User: The target is a GrpB family protein, with this sequence: MKFLSPDKYQQHCNARFDYYLIQVGRLLPTARVEHVGSSSIPGTISKGDLDILVGVEAHELEASVRVLLTLGFQEKKNTLRTRELCMLESTSEDVAFQVVAIGSEFECFLGFRDRLRAFPDLVIQYNELKKSCEGLSHDEYREKKSTFIEHVLTQALIG

The starting design is a 64-residue minibinder: MFSRLFRKILYAIIKGAGPLLPPSEVRIARELIRRDPDVRREYRRLKKAYRLLRRAVAGLEEAD

Computed backbone of the complex, before any changes:
């Protein structure tokens, strides 16, 4: 795993988010479109990928996914897929859509982002976790990431 | 209104981590869940929230 400092990737991700905000807004005018993931959190190191949450009503999720495929995206294989969550990936750049049902537990992308935006110590902890995983396997990184995510979300729930 | 410490005890019981706590604290908490409707409501709330949190973690972990 190799991570970039924020000054190397976040400005580019912000510009690409603005582009997709417009494209998705044209195709899905009632969808909630939000910048999420590491590129949306100031000070965070990252591989440089862009994550975009697309929030829709649960009954509209399947139709919305089909519409978003027309932007050069495909369903991401071997990921959690439910009637309330579908992950799409671009075929041409490091951009992903997290298509979620409004009101579902998968709005957690927003909760995670908002906590890291509000608590700089969590960003420091997240960056140190990522640095400790440089040279480790993808599976080892995912395990440590999962533990950190649970920690952050549990704090929001219990305090 | 419940303390953070008491919520953490309830949450540990929900996660199956009760054996990591002093047995007397677990026993007292389980008795309160049985006898006190306000404690029982908070326990049910945390149990539902934990189930949803586990699904949220799975989603976030896969988004990279």
């Amino acid at each position: 795993m190799k991570f970039l400092s924020p000054d190397k990737y976040q400005q580019h991700c912000n510009a690409r988010f603005d582009y997709y905000l417009i494209q998705v807004g044209r195709l899905l005018p009632t969808a909630r479109v939000e910048h999420v993931g590491s590129s949306s959190i100031p000070g965070t190191i990252s591989k440089g990928d862009l994550d975009i949450l697309v929030g829709v009503e649960a009954h509209e999720l399947e139709a919305s996914v089909r519409v978003l495929l027309t932007l050069g995206f495909q369903e991401k294989k071997n990921t959690l897929r439910t009637r309330e969550l579908c992950m799409l990936e671009s075929t041409s750049e490091d951009v992903a859509f997290q298509v979620v049902a409004i009101g579902s537990e998968f709005e957690c992308f927003l909760g995670f982002r908002d906590r890291l935006r509000a608590f700089p110590d969590l960003v420091i902890q997240y960056n140190e976790l990522k640095k400790s995983c440089e040279g480790l396997s993808h599976d080892e990184y995912r395990e440590k990431k999962s533990t950190f995510i649970e920690h952050v979300l549990t704090q929001a729930l219990i305090g | 209104m419940f303390s953070r410490l008491f919520r953490k005890i309830l949450y540990a019981i929900i996660k199956g981590a009760g054996p990591l706590l002093p047995p007397s604290e677990v026993r007292i908490a389980r008795e309160l869940i049985r006898r006190d409707p306000d404690v029982r409501r908070e326990y049910r709330r945390l149990k539902k929230a934990y189930r949803l949190l586990r699904r949220a973690v799975a989603g976030l972990e896969e988004a990279d």

Where do the two meet?

Advisor: Binder helix 3 lies across a largely hydrophobic target surface that includes C108, F109, F112, I149 and L153, bordered by the charged target residues E105, R142, K145 and E150. Binder helix 1 reaches the target's C-terminal end, around T154, L157 and I158. All structures here are computed rather than measured, as is every verdict on whether a mutation helps, harms or leaves binding alone. Each candidate is built on the best design so far, the parent sequence, and compared with it.

User: What do G59V, A63S and D64A do together?

Advisor: They are predicted to strengthen binding, and this candidate becomes the parent sequence. In binder helix 3, G59 only grazes the target, whereas V59 rests against target M87, L85, F106 and F109. Binder S63 stays against target F109. At the binder's tip, A64 gives up a salt bridge to target K145 but keeps the backbone hydrogen bond. Filling a hydrophobic space with valine is a plausible cause, though no mutation is isolated here.

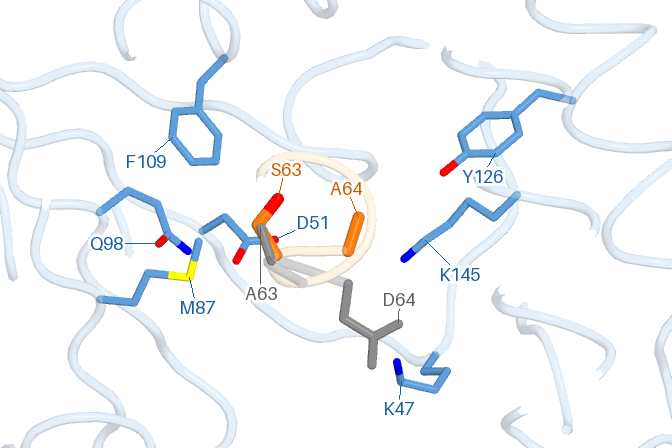
D64A and A63S near target residues including M87, Q98, F109 and K145, with old side chains gray, new ones orange and target residues blue. The close-ups each come from a single predicted structure, whose polar contacts are dashed; only those that persist from model to model count as bonds in the text.

User: What about K8S, Y50Q, L60F and E61Q?

Advisor: By the model, this candidate is less likely to bind, so the parent sequence stays. Binder Q61 loses glutamate's salt bridge to target R142 and its backbone hydrogen bond to K145, while binder S8 largely lets go of target I158. Binder F60 meets the same hydrophobic residues as leucine, and position 50 remains marginal. The lost contacts may be responsible, but so may the bulk of the new ring.

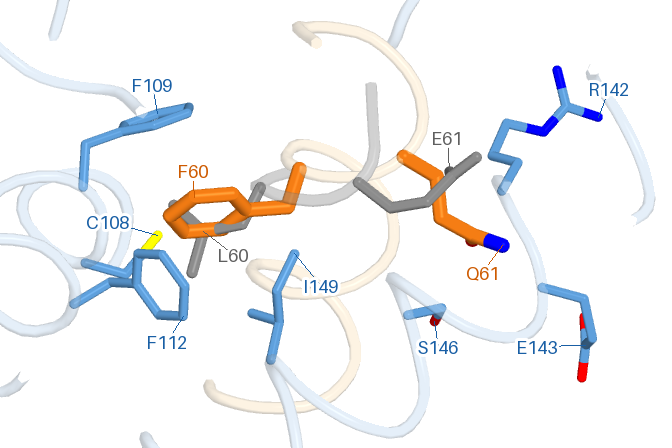
L60F and E61Q, with target C108, F109, F112, R142, S146 and I149.

User: How does A58E fare?

Advisor: Predicted binding is essentially unchanged, and the mutation is not kept. A58 in binder helix 3 has no lasting target contact, and glutamate only brushes target L80, which suggests that the position lies at the edge of the interface.

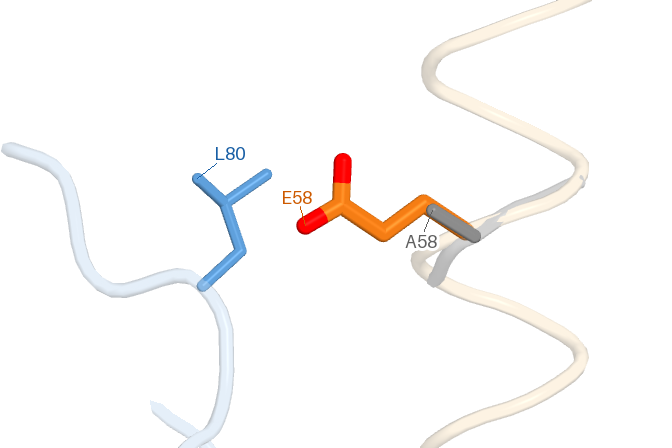
A58E beside target L80.

User: And R7V, A49M and V59F?

Advisor: The set is predicted to weaken binding and is dropped. Binder F59 keeps valine's partners and also reaches target Q98, V100 and C108. Binder positions 7 and 49 keep their contacts, but binder Y11 and L46 come off target L157, and binder R4 leaves target G159. The larger side chains may push the binder out of its seat, so touching more residues locally need not help.

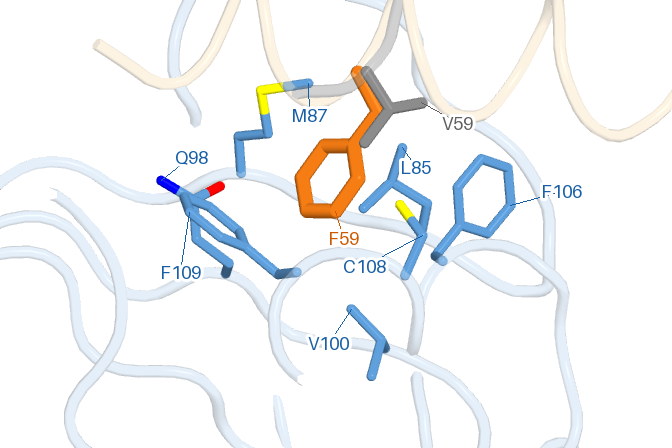
V59F among target L85, M87, Q98, V100, F106, C108 and F109.

User: What happens with E62R?

Advisor: The model makes this candidate more likely to bind, and it becomes the parent sequence. Near the end of binder helix 3, E62 touches target T79 and M87 and hydrogen-bonds to the backbone of target L80. Arginine keeps T79 and a backbone hydrogen bond to target K76, but bonds to the backbone of target K77 in place of L80. Binder E61 also trades its salt bridge with target R142 for a hydrogen bond to S146. A long hydrogen-bond donor may suit this target loop well enough to offset the nearby positive charges of target K76 and R142.

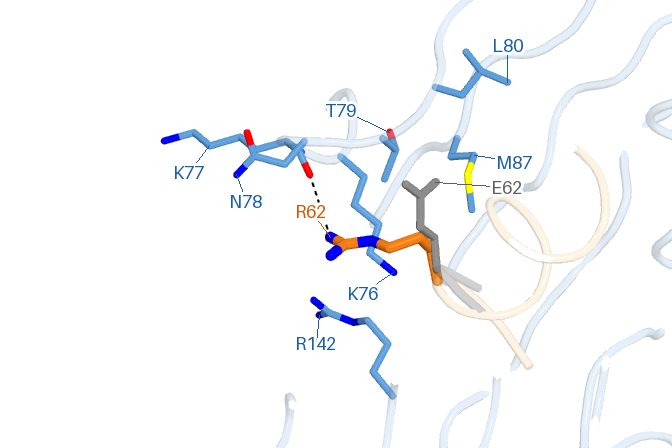
E62R with target K76, K77, N78, T79, L80, M87 and R142.

User: What comes of R45Y, L46Q and R55K?

Advisor: They are predicted to weaken binding greatly, and none is kept. Binder K55 retains the salt bridge to target E105 but leans on target L80, where arginine lies along E105 itself. Binder positions 45 and 46 have little or no target contact before or after, and binder R4 loses target G159. These modest changes do not explain so large a drop.

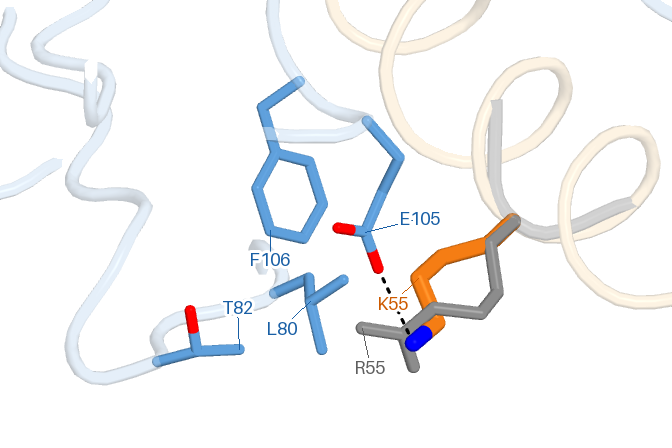
R55K with target L80, T82, E105 and F106.

User: How about R4Q, V57I and E61D?

Advisor: This candidate is far less likely to bind, by the model, and the parent sequence stands. Binder D61 still hydrogen-bonds to target S146 but loses R142 and K145, perhaps because aspartate is shorter. Binder I57 loses target I149, and binder Q4 only skims the target's end. Binder L60 also parts from target F112. The blame cannot be assigned to one mutation.

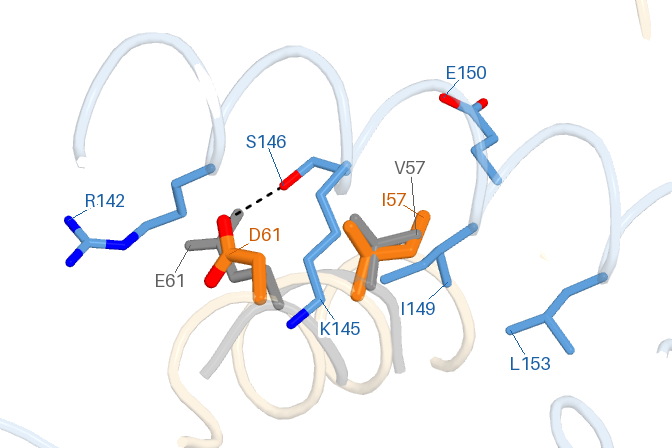
E61D and V57I facing target R142, K145, S146, I149, E150 and L153.

User: What does L53M do?

Advisor: It is predicted to weaken binding, so leucine stays. L53 in binder helix 3 sits against target E150, L153 and T154, and methionine keeps E150 and L153 but loses T154. A flexible, unbranched chain may fit this target helix less snugly than a branched one.

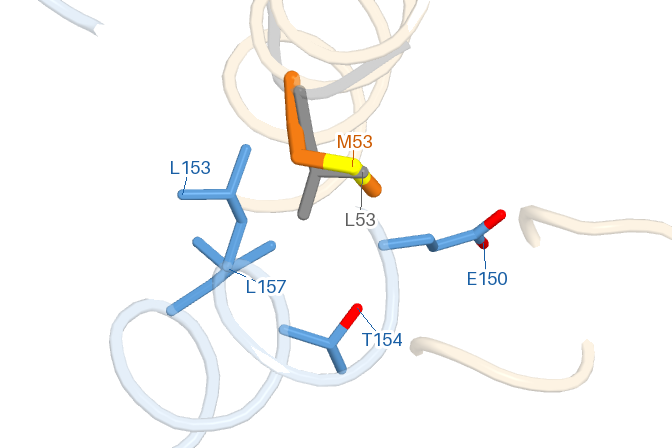
L53M against target E150, L153, T154 and L157.

User: And V57A?

Advisor: Binding is less likely by the model, and valine is retained. Binder V57 spans target S146, I149 and E150, while alanine reaches only I149. The salt bridge from binder K15 to target E150 also disappears. Alanine is probably too small to cover this stretch of helix.

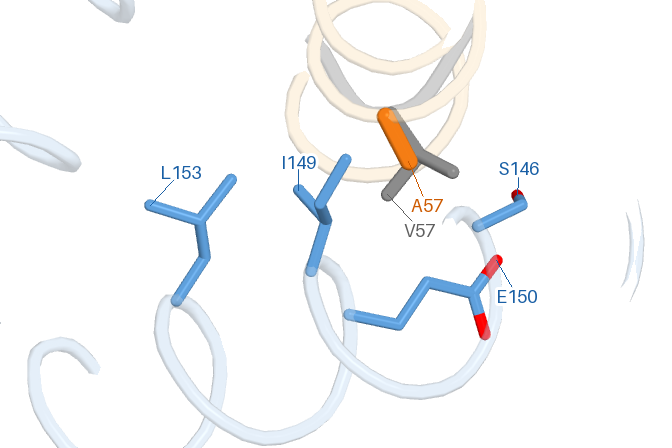
V57A with target S146, I149, E150 and L153.

User: What is the effect of R55Y, A56S and V59S?

Advisor: A large weakening of binding is predicted, so the candidate is set aside. Binder Y55 moves onto target L80 and F106, forfeiting the salt bridge to E105. Binder S59 keeps target F106 and F109 but loses L85. Binder S56 stays on target C108 and adds a hydrogen bond to the E105 backbone. Losing a charge pair and placing a hydroxyl among hydrophobic residues could both contribute.

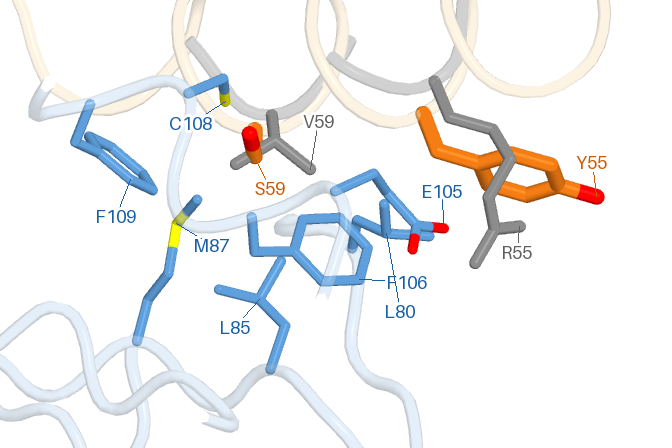
V59S and R55Y near target L80, L85, M87, E105, F106 and F109.

User: How does L53F turn out?

Advisor: It leaves the design much less likely to bind, by the model, and is not carried forward. The ring keeps target L153 and T154 and exchanges E150 for L157. Hydrogen bonds vanish between binder Y11 and target T154, and between binder R62 and target K77, though R62 gains one to target N78. Taken with methionine, this suggests that shape matters at binder position 53 beyond hydrophobicity alone.

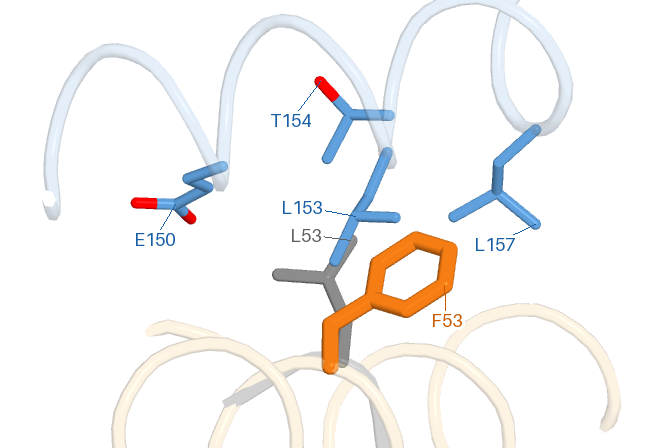
L53F beside target E150, L153, T154 and L157.

User: What about Y11S?

Advisor: This mutation is predicted to weaken binding, so tyrosine remains. From binder helix 1, Y11 covers target T154, L157 and I158 and hydrogen-bonds to T154. Serine hardly reaches I158. The ring probably supplies hydrophobic cover that a short polar side chain cannot.

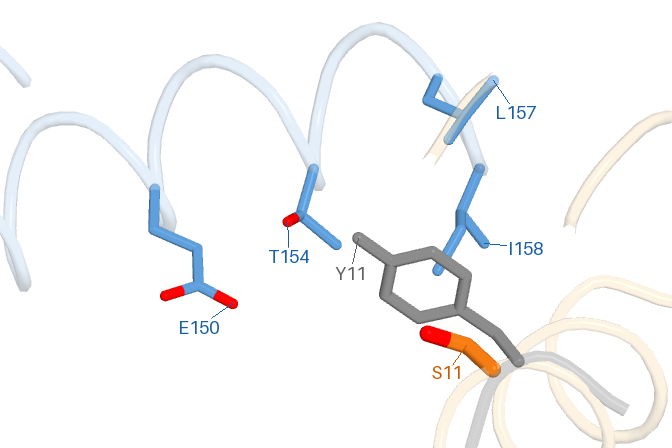
Y11S with target E150, T154, L157 and I158.

User: And G18A?

Advisor: The model finds it about as likely to bind as the parent sequence, which stays in place. The position lies in a binder loop, where neither residue makes steady contact with the target.

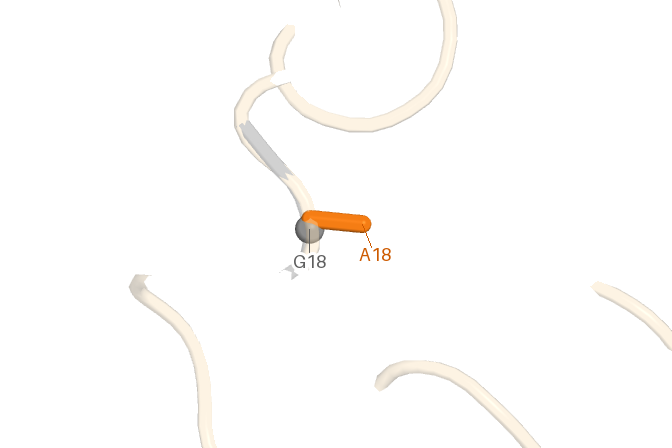
G18A, with no target residue close enough to be drawn.

User: What do S24R, A49G, L53I and A58E do?

Advisor: Together they are predicted to strengthen binding, and all enter the parent sequence. Binder I53 keeps target E150 and L153 and swaps T154 for L157, from which binder G49 largely withdraws. Binder R7 and R45 gain hydrogen bonds to the backbones of target I158 and L157, respectively, while binder Y11 loses its bond to target T154. R24 in binder helix 2 has no stable target contact, and binder E58, neutral when tried alone, just grazes target L80. Isoleucine and glycine may let the binder settle differently against the target's last helix, but neither is tested separately.

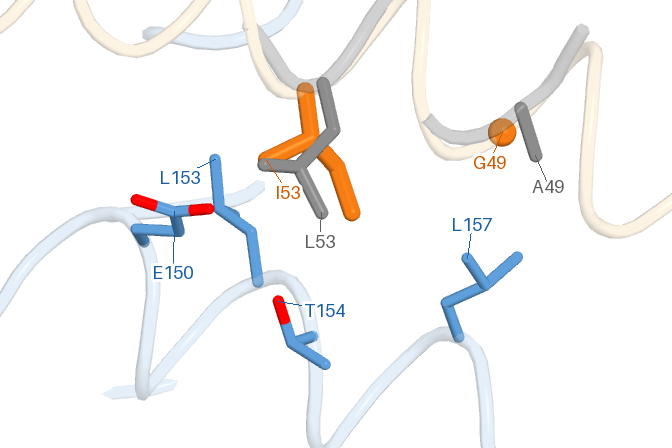
L53I and A49G with target E150, L153, T154 and L157.

User: What follows from I53A, L60K and R62A?

Advisor: The candidate is far less likely to bind, by the model, and is discarded. No reliable bound arrangement emerges, so its contacts cannot be described. In the parent sequence, binder I53 lies on the target's last helix, binder L60 nestles among target C108, F109, F112 and I149, and binder R62 holds the target loop around N78. Trimming two of these and putting a charge at the hydrophobic site plausibly removes several supports at once.

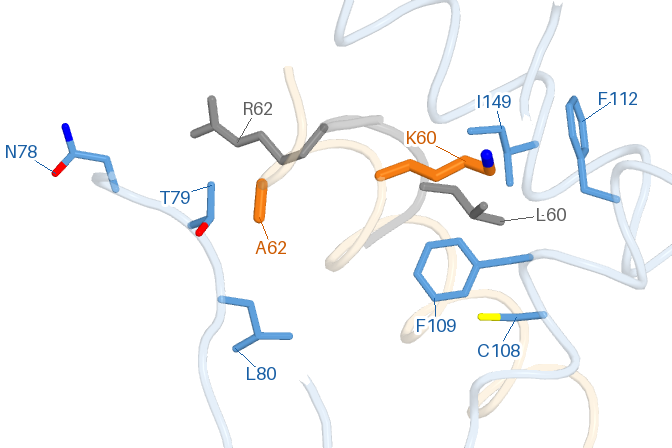
L60K and R62A with target N78, T79, L80, C108, F109, F112 and I149.

User: How do R7T, Y11H and E61T fare?

Advisor: They are predicted to weaken binding, leaving the parent sequence as it is. Binder T7 still touches target I158 but no longer bonds to its backbone. Binder H11 keeps I158 but loses target T154 and L157, and binder T61 touches target S146 without the hydrogen bond. Each replacement is shorter, so lost reach is a reasonable explanation.

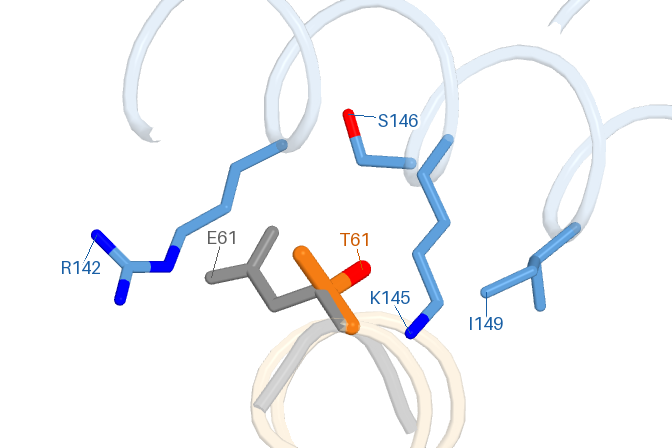
E61T near target R142, K145, S146 and I149.

User: What about R55Y, A56K and E61L?

Advisor: By the model, binding becomes less likely, and these mutations are not adopted. Binder Y55 again leaves target E105 for L80 and F106, although binder K56 forms its own salt bridge to E105 while staying on target C108. Binder L61 lies against target R142, K145, S146 and I149 but loses the hydrogen bond to S146. The new contacts may be poor substitutes for the original polar ones.

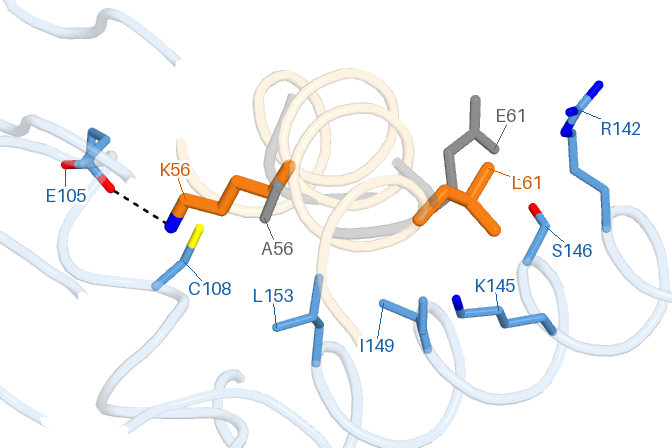
E61L and A56K with target E105, C108, R142, K145, S146 and I149.

User: Which design is best overall?

Advisor: It carries S24R, A49G, L53I, A58E, G59V, E62R, A63S and D64A. Its interface is confidently modelled, and it is predicted to be far more likely to bind than the start.

Its sequence is: MFSRLFRKILYAIIKGAGPLLPPREVRIARELIRRDPDVRREYRRLKKGYRLIRRAVEVLERSA

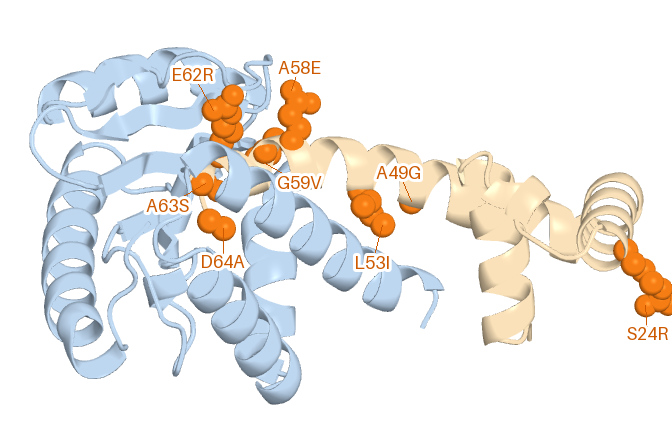
The whole final complex, with the target pale blue, the binder pale orange and side chains that differ from the start as orange spheres.

User: What does this target want from a binder?

Advisor: The predictions favor medium-sized, branched hydrophobic side chains along binder helix 3: isoleucine or leucine at 53 and valine at 57 against the target's last helix, valine at 59 against target L85, F106 and F109, and leucine at 60 among target C108, F109, F112 and I149. On binder helix 1, they favor tyrosine at 11 to cover target T154, L157 and I158.

Around that core, they favor long polar side chains: binder R55 paired with target E105, binder E61 reaching target R142 and S146, and binder R62 and R7 bonding to the target backbone. Single mutations support the choices of Y11, V57 and R62, and of leucine over methionine or phenylalanine at 53. The other preferences come from combined mutations and are less certain.

The predictions argue against an aromatic ring or methionine at binder position 53 and against shrinking 11 or 57. More tentatively, they disfavor serine or phenylalanine at 59, a charge at 60, and replacing R55 or E61. Binder positions 18 and 58 tolerate the mutations tried there.